Mutations in a minibinder against RecX

The target was the regulatory protein RecX from Cellvibrionaceae.

Target sequence: MNDPKATQPENFRDLYNKAIELLARREHSQAELREKLKRKFECTDADIAQVLARLVELGYQCDQRFAVAFTRERLYRGLGERRIIQELKFKGINASIGEAILAEQAQGDFAAEILIERTWRKKFKAIPQDQKERAKQYRFLQYRGFGGDDISRLFERLKCMPDDDW

Starting binder sequence: SFEELDRIIRRLKKEVLEQAKAAGNEEVLEIVKRMLNAPADPENPYGYHAAELRAIYMALALLEWNAQQ

Predicted complex (target, then binder):
């Protein structure tokens, strides 16, 4: 009878080596590693759990580090907090963790009001002139993950800016 | 400078590759080659040199692990 702790050498070693190769490219969540390893290898959930536990123990895998790195990169892309939290959930990071990270990182150049305006300026050349254009711009910003209050405040700020800032 | 870091990184990659060859495990050598020559990951949140140094660090970790097995 095989000891669950003593994974077959080839299975554990192959899973471990592949996981290290994946982690060499960037941080990964445990959920993301599990999905990629199951897609690549015929292995049990127990095999993957053993590899992930070892990677966590050695410090090579950490969901917190993944979530921090992921959030920072998405903020650089100009995504709003709602979409970032949704994408983190898809990676197995619960909303409370994502919200805590955003509270720390969404400051300065990444404060919501700065980020939404920067994102808007990359996509659009002018403040919306009618309801059809306003709805178009609103849907784009909502798709990028900004909340309705942030979008409304942006449009009010843009109305008050000098025209040469457009 | 960027060029100075780039030269250091190239030297480190060469040294890691030689260490992998000396270990004598062809499967591990191919993994190290893939790690050191991987294209930029579009989800990488870090700069060019930080990504390269990460690959080098993890390749060394892989070699150490496999030497102990």
């Amino acid at each position: 009878m095989n000891d669950p702790k003593a994974t077959q050498p080839e299975n554990f070693r192959d899973l471990y080596n592949k996981a290290i190769e994946l982690l060499a490219r960037r941080e990964h969540s445990q959920a993301e590693l599990r999905e990629k390893l199951k897609r690549k290898f015929e292995c049990t959930d127990a095999d993957i759990a053993q590899v992930l536990a070892r990677l966590v123990e050695l410090g090579y895998q950490c969901d917190q580090r993944f979530a921090v790195a992921f959030t920072r990169e998405r903020l650089y892309r100009g995504l709003g907090e709602r979409r970032i939290i949704q994408e983190l959930k898809f990676k197995g990071i619960n909303a409370s963790i994502g919200e805590a990270i955003l509270a720390e990182q969404a400051q300065g150049d990444f404060a919501a009001e700065i980020l939404i305006e920067r994102t808007w300026r990359k996509k659009f050349k002018a403040i919306p002139q009618d309801q059809k254009e306003r709805a178009k711009q609103y849907r784009f910003l909502q798709y990028r993950g900004f909340g309705g209050d942030d979008i409304s405040r942006l449009f009010e700020r843009l109305k008050c800016m000098p025209d040469d800032d457009w | 400078s960027f060029e100075e870091l780039d030269r250091i990184i190239r030297r480190l990659k060469k040294e890691v590759l030689e260490q992998a060859k000396a270990a004598g495990n062809e499967e591990v050598l191919e993994i190290v080659k893939r790690m050191l020559n991987a294209p930029a990951d579009p989800e990488n949140p870090y700069g060019y040199h930080a990504a390269e140094l990460r690959a080098i660090y993890m390749a060394l970790a892989l070699l150490e692990w496999n030497a102990q097995q």

All structures and binding effects described here, however plausible, were computed rather than measured.

Design 1. N25V changed a binder loop residue that had no steady contact with the target. The mutation was computed to be strongly unfavorable, and the starting sequence remained the working design. No reliable binding pose emerged. The contacts did not explain this, though asparagine can adopt loop conformations that suit valine poorly.

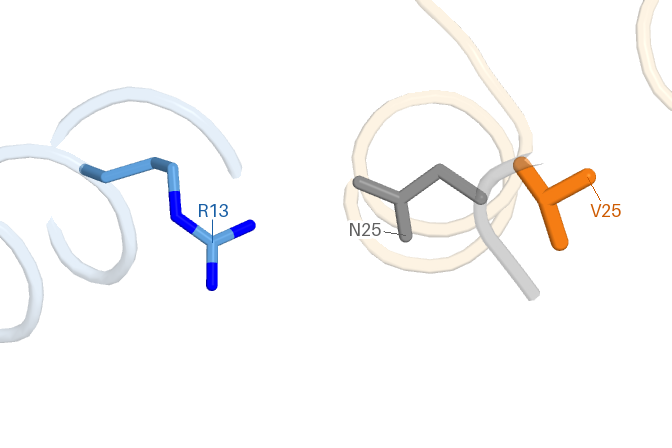
N25V near target R13, overlaid on the earlier pose, with the old side chain gray, the new one orange and target residues blue. Throughout, dashed lines are the polar contacts of just the one model drawn; only those that persist from model to model count as bonds in the text.

Design 2. E27F/R54Q replaced two charged binder residues. E27, in helix 2, had formed a salt bridge with target R13 while lying near the like-charged D14. R54, in helix 3, had hydrogen-bonded to the backbone of target L23, packed against A24 and R26, and paired with the target's own E27. The pair was computed to be highly unfavorable and was dropped. The binder had no dependable pose, perhaps because neither new residue could form a salt bridge.

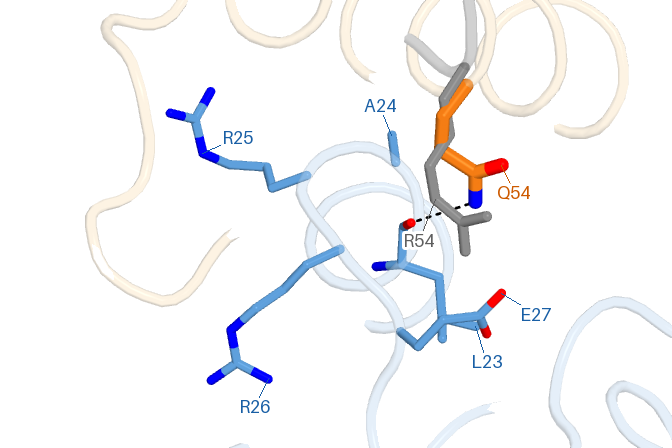
R54Q beside target L23, A24, R25, R26 and E27.

Design 3. In M35L/W65V, the original helix 2 methionine had rested against target E21 and A24, and the helix 3 tryptophan against F12 and Y16. This combination was computed to be very unfavorable. L35 retained only target E21, V65 retained only Y16, and binder R54 lost its packing with target R26. Valine was probably too small to cover the aromatic patch, but either mutation could have contributed.

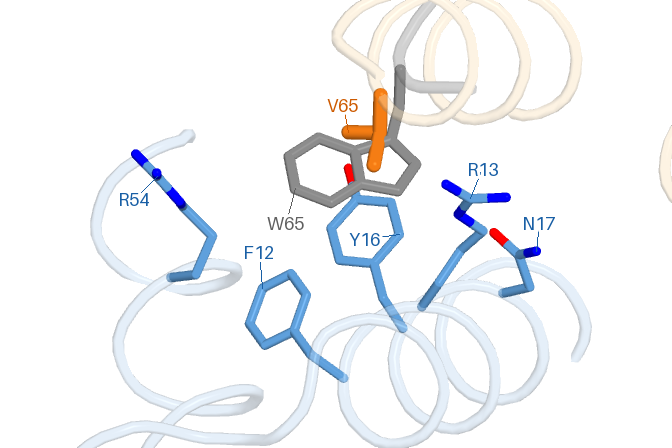
W65V with target F12, R13, Y16, N17 and R54.

Design 4. R34L removed a helix 2 arginine that had formed a salt bridge with target E21. Its effect was computed to be strongly unfavorable. The pose shifted: L34 lay against target N17, and binder I31 moved from target N17 and E21 to Y16. The charge pair had probably helped hold the helix in place.

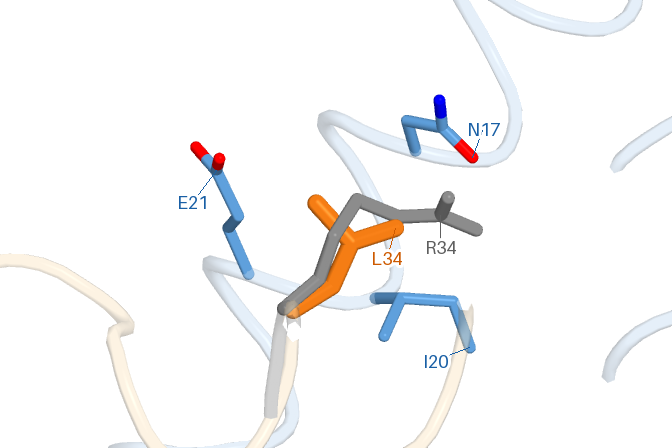
R34L with target N17, I20 and E21, the old binder overlaid on the new pose.

Design 5. P42I/R54F altered a loop proline that had only grazed target E73, along with the arginine that engaged target L23, A24, R26 and E27. Together they were computed to be markedly unfavorable. I42 made no lasting contact, and F54 touched only target A24. A phenyl ring offers neither a hydrogen-bond donor nor a charge, a likely cost, though losing proline may also have loosened the loop.

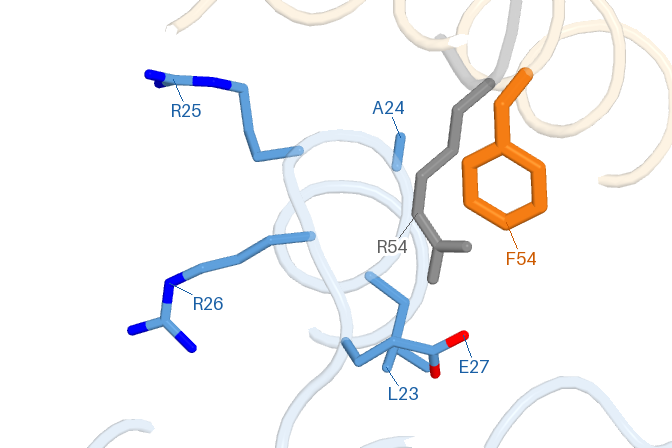
R54F with target L23 through E27.

Design 6. M35V shortened the side chain lying against target E21 and A24. The mutation was computed to be unfavorable. V35 still reached both, but binder I31 lost target E21 and binder R54 lost target A24. The smaller side chain may have supported the surrounding packing less well.

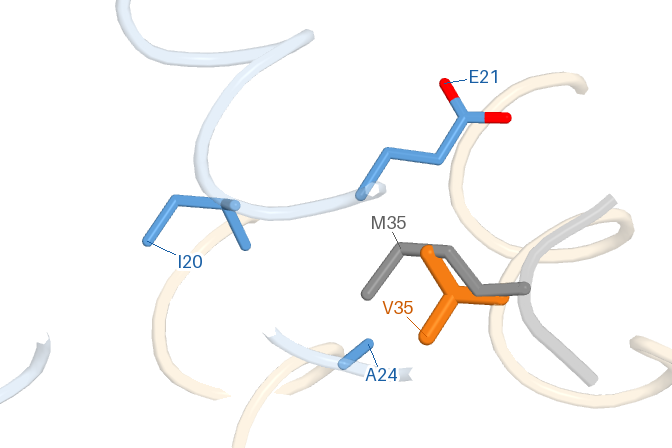
M35V with target I20, E21 and A24.

Design 7. L62V changed a helix 3 leucine that had packed against target N17 and I20. For so modest a change, the computed effect was strikingly unfavorable. V62 kept I20 but no longer reached N17, and binder I31 lost target E21, although binder M35 gained target I20. Leucine's extra length probably filled this spot better.

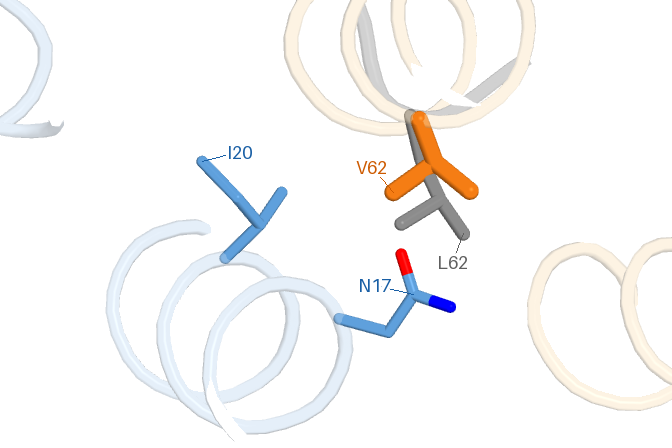
L62V with target N17 and I20.

Design 8. R34K/Y57D changed the salt-bridge partner of target E21 and a helix 3 tyrosine that had leaned on target Y60. The result was computed to be strongly unfavorable. K34 preserved the bridge but came near the like-charged target K18, while D57 made no steady contact. Binder I31 lost target N17 and E21, although binder Y46 gained a hydrogen bond to target E27. Either charge repulsion or the missing ring could have been responsible.

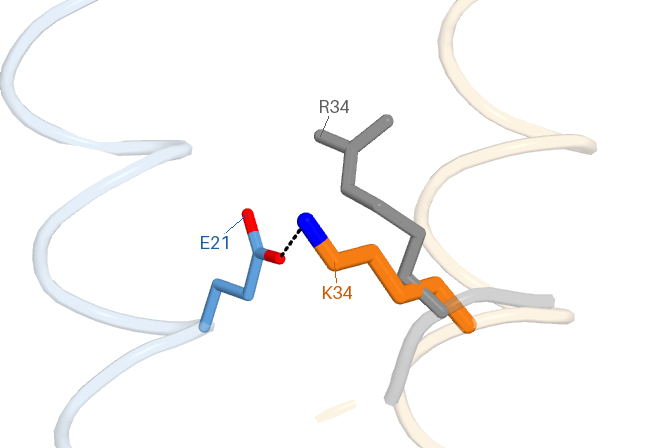
R34K beside target E21.

Design 9. A61I enlarged a helix 3 alanine that had sat against target Y60. It was computed to be favorable, and this variant became the working design. I61 kept the contact with target Y60, while binder Y57 and M58 gave theirs up. Binder M35 gained target I20, and binder W65 gained target R13. The larger hydrophobic side chain probably filled space that alanine had left open.

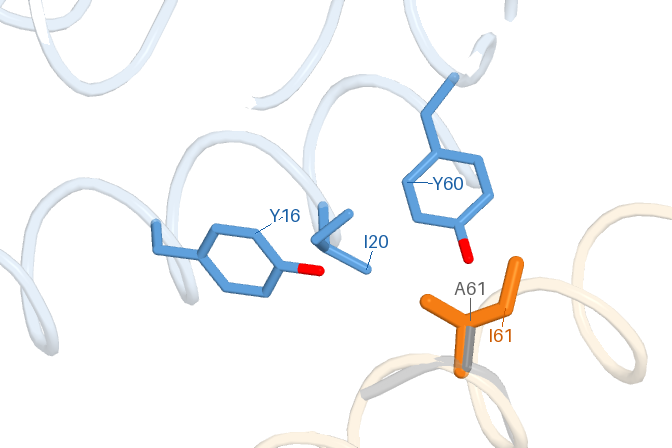
A61I with target Y16, I20 and Y60.

Design 10. M58F/I61A replaced a helix 3 methionine that had packed against target I20, L23 and A24, and returned position 61, beside target Y60, to alanine. The pair was computed to be roughly neutral, so the working design kept M58 and I61. F58 held the methionine's contacts and added target Y60, which A61 also touched. Since isoleucine had outperformed alanine in design 9, the ring at 58 may have made up for its removal.

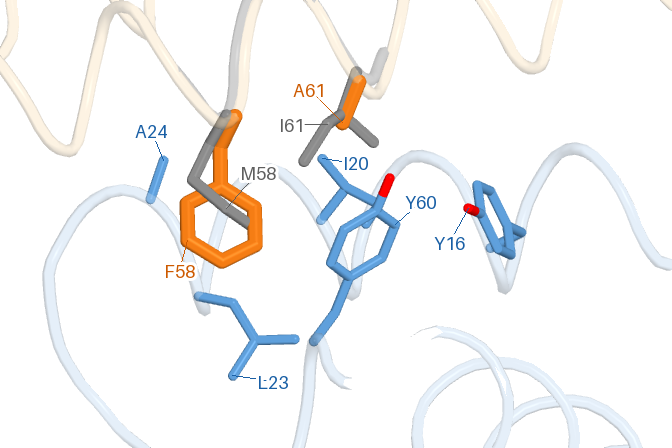
M58F/I61A with target Y16, I20, L23, A24 and Y60.

Design 11. R34Q/A55H exchanged the arginine paired with target E21 and a helix 3 alanine that had just brushed target A24. These mutations were computed to be very unfavorable. Q34 scarcely met E21, H55 only skimmed A24 and R25, and binder W65 lost target R13. The missing salt bridge was a likely cause, although histidine's share could not be separated.

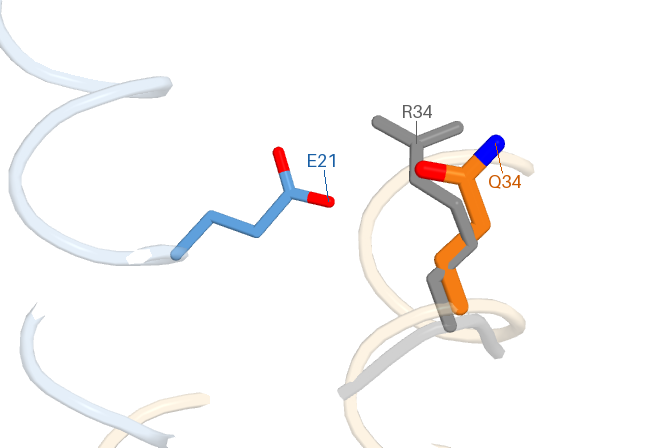
R34Q beside target E21.

Design 12. D41W replaced a loop aspartate that had packed against target R25 and R26 and formed salt bridges with both. The computed effect was unfavorable. W41 lay against R25 alone, and the backbone hydrogen bond from binder P39 to target R25 disappeared. Ring packing apparently could not replace a negative charge beside these arginines.

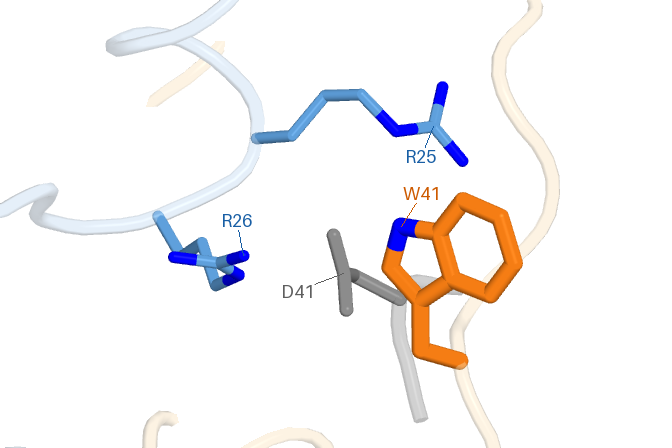
D41W with target R25 and R26.

Design 13. E43R/A55D changed a loop glutamate that had formed salt bridges with target R26 and R74, despite lying near E32, and the alanine at the edge of target A24. This design was computed to be strongly unfavorable. R43 made only marginal contact with target E73, as D55 did with A24, and binder D41 lost its bridge to target R25. Reversing the charge beside several arginines probably unsettled the loop, though D55 may have added to the cost.

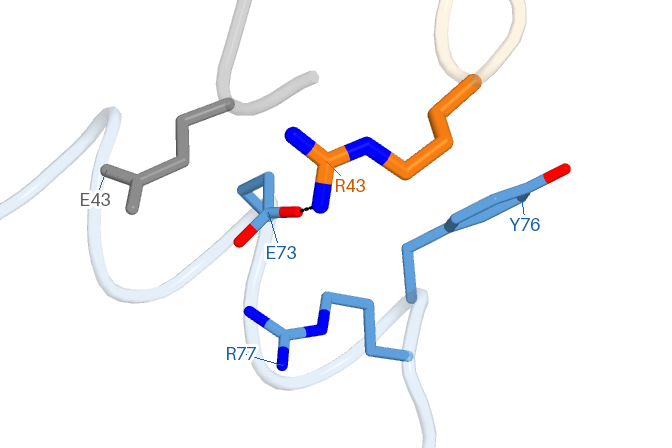
E43R with target E73, Y76 and R77, the old binder overlaid on the new pose.

Design 14. I31K put lysine in place of a helix 2 isoleucine that had packed against target N17 and E21. The substitution was computed to be unfavorable. K31 kept N17 and formed a salt bridge with E21. That glutamate already had binder R34 as a partner, so another charge may have been worth less than isoleucine's hydrophobic packing.

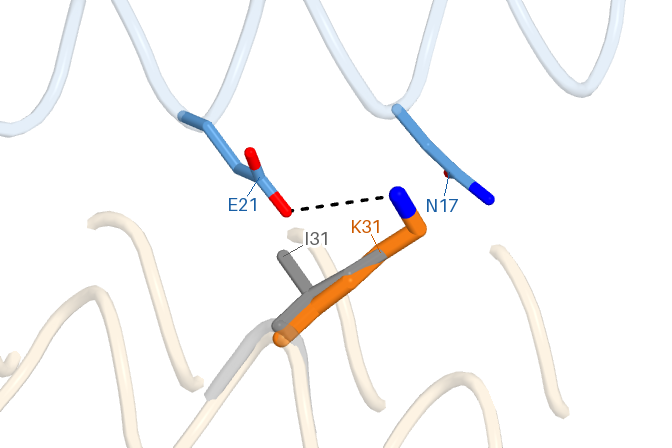
I31K with target N17 and E21.

Design 15. M35I/N44E changed the methionine that by then touched target I20, E21 and A24, and a loop asparagine in faint contact with target R25 and E73. The computed outcome was essentially unchanged, and neither mutation was kept. I35 held E21 and A24 but lost I20, while E44 remained peripheral. Isoleucine may have supplied bulk that valine lacked in design 6, or E44 may have offset a loss.

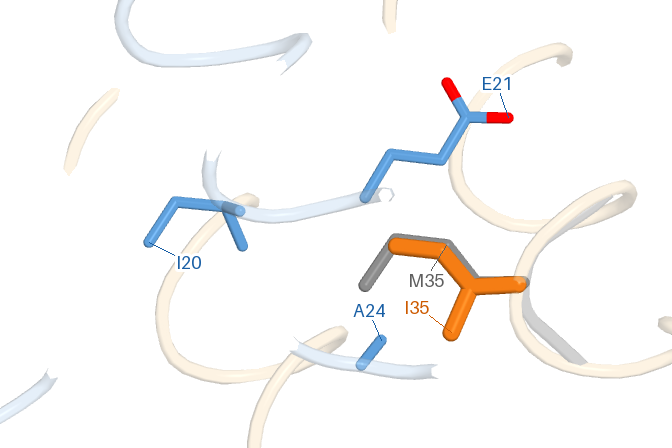
M35I with target I20, E21 and A24.

Design 16. R34W placed a large ring where arginine had packed against target E21 and paired with its charge. Once again the computed effect at this position was highly unfavorable. W34 hardly reached E21, and binder D41 lost its salt bridge to target R25. As with leucine, a hydrophobic side chain seemed a poor substitute for the charge pair.

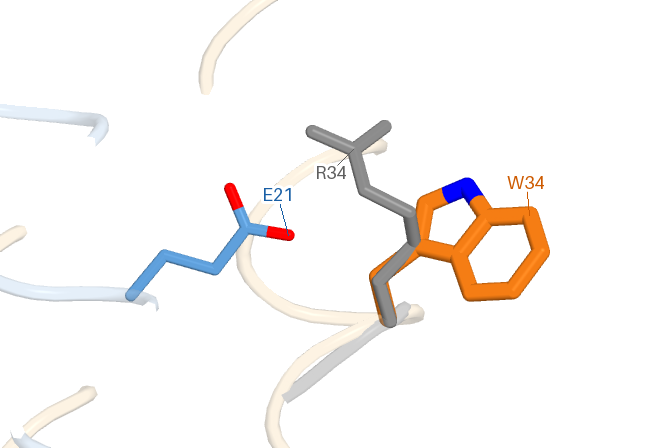
R34W beside target E21.

Design 17. N44L/R54Q altered the loop asparagine on the fringe of target R25 and E73, plus the arginine bonded to target L23 and E27. The combination was computed to be strongly unfavorable. As in design 2, no reliable pose was found. Their shared R54Q was the likelier cause, since glutamine is shorter and uncharged, but it was never tried alone.

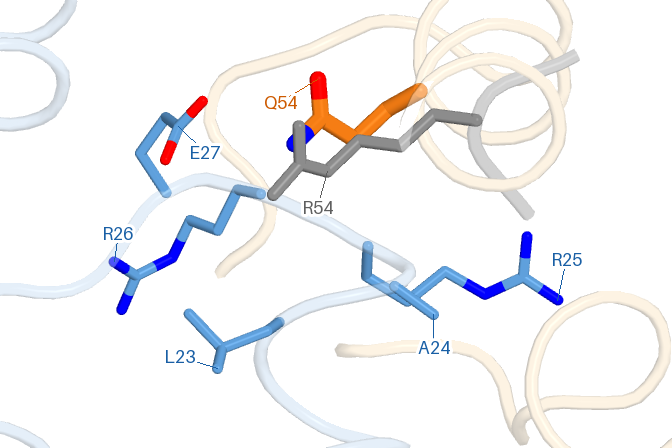
R54Q with target L23, A24, R25, R26 and E27.

Design 18. A40G/N66D changed a loop alanine that had lightly touched target R25 and a helix 3 asparagine that had hydrogen-bonded to target N17. The pair was computed to be unfavorable. Neither new residue held a steady contact, and binder P39 lost its backbone hydrogen bond to target R25. Glycine may have made the loop too flexible, and aspartate lacks asparagine's side-chain donor.

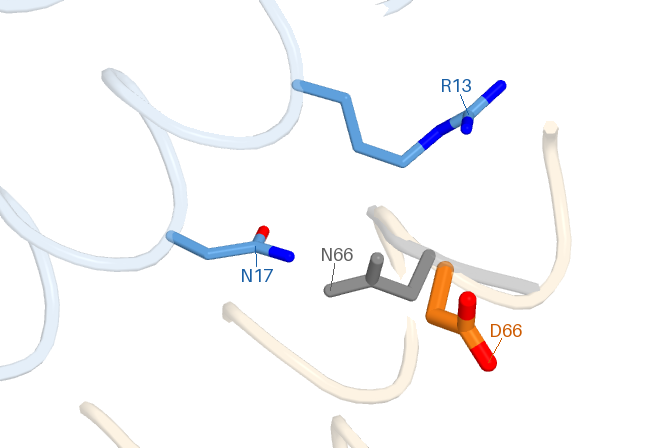
N66D with target R13 and N17.

Design 19. M58Y/W65F replaced the methionine against target I20, L23 and A24 and the tryptophan against target F12, R13 and Y16. The two were computed to be favorable together and joined I61 in the working design. Y58 kept the methionine's packing and added a hydrogen bond to the backbone of target Y60, while F65 retained the tryptophan's partners. The new bond was a plausible source of the gain, but neither mutation was tested separately.

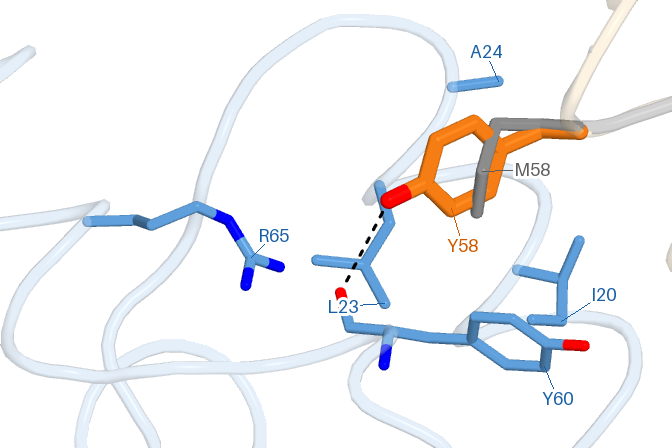
M58Y with target I20, L23, A24, Y60 and R65.

Design 19 was the best overall, carrying M58Y/A61I/W65F. It had a confidently modelled interface and was predicted to bind far better than the starting binder.

Final binder sequence: SFEELDRIIRRLKKEVLEQAKAAGNEEVLEIVKRMLNAPADPENPYGYHAAELRAIYYALILLEFNAQQ

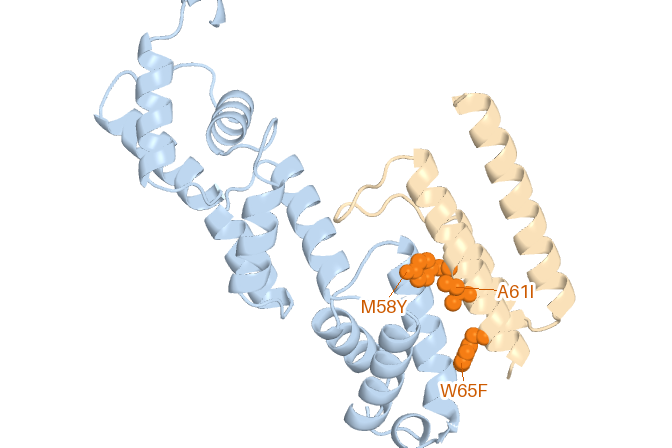
The final complex, with the target pale blue, the binder pale orange and side chains that differ from the start as orange spheres.

The predictions favored full hydrophobic coverage of target F12, Y16, I20, L23, A24 and Y60, mainly by binder helix 3. That meant an aromatic ring at 58 (tyrosine could also bond to the target backbone), isoleucine at 61, leucine at 62 and an aromatic residue at 65. On helix 2, they favored isoleucine at 31 and methionine, or possibly isoleucine, at 35.

Around this packing, the predictions favored complementary polar groups: binder R34 for target E21, binder R54 for target E27 and the L23 backbone, and acidic loop residues at 41 and 43 for target R25 and R26. Binder N66 and the P39 backbone supplied further hydrogen bonds. The evidence for positions 43, 54, 65 and 66 came only from paired mutations. The predictions argued against removing or reversing these charges, shrinking 35 or 62 to valine, trading the packing at 31 for another charge, and putting valine at loop position 25, even though that position made no steady contact with the target.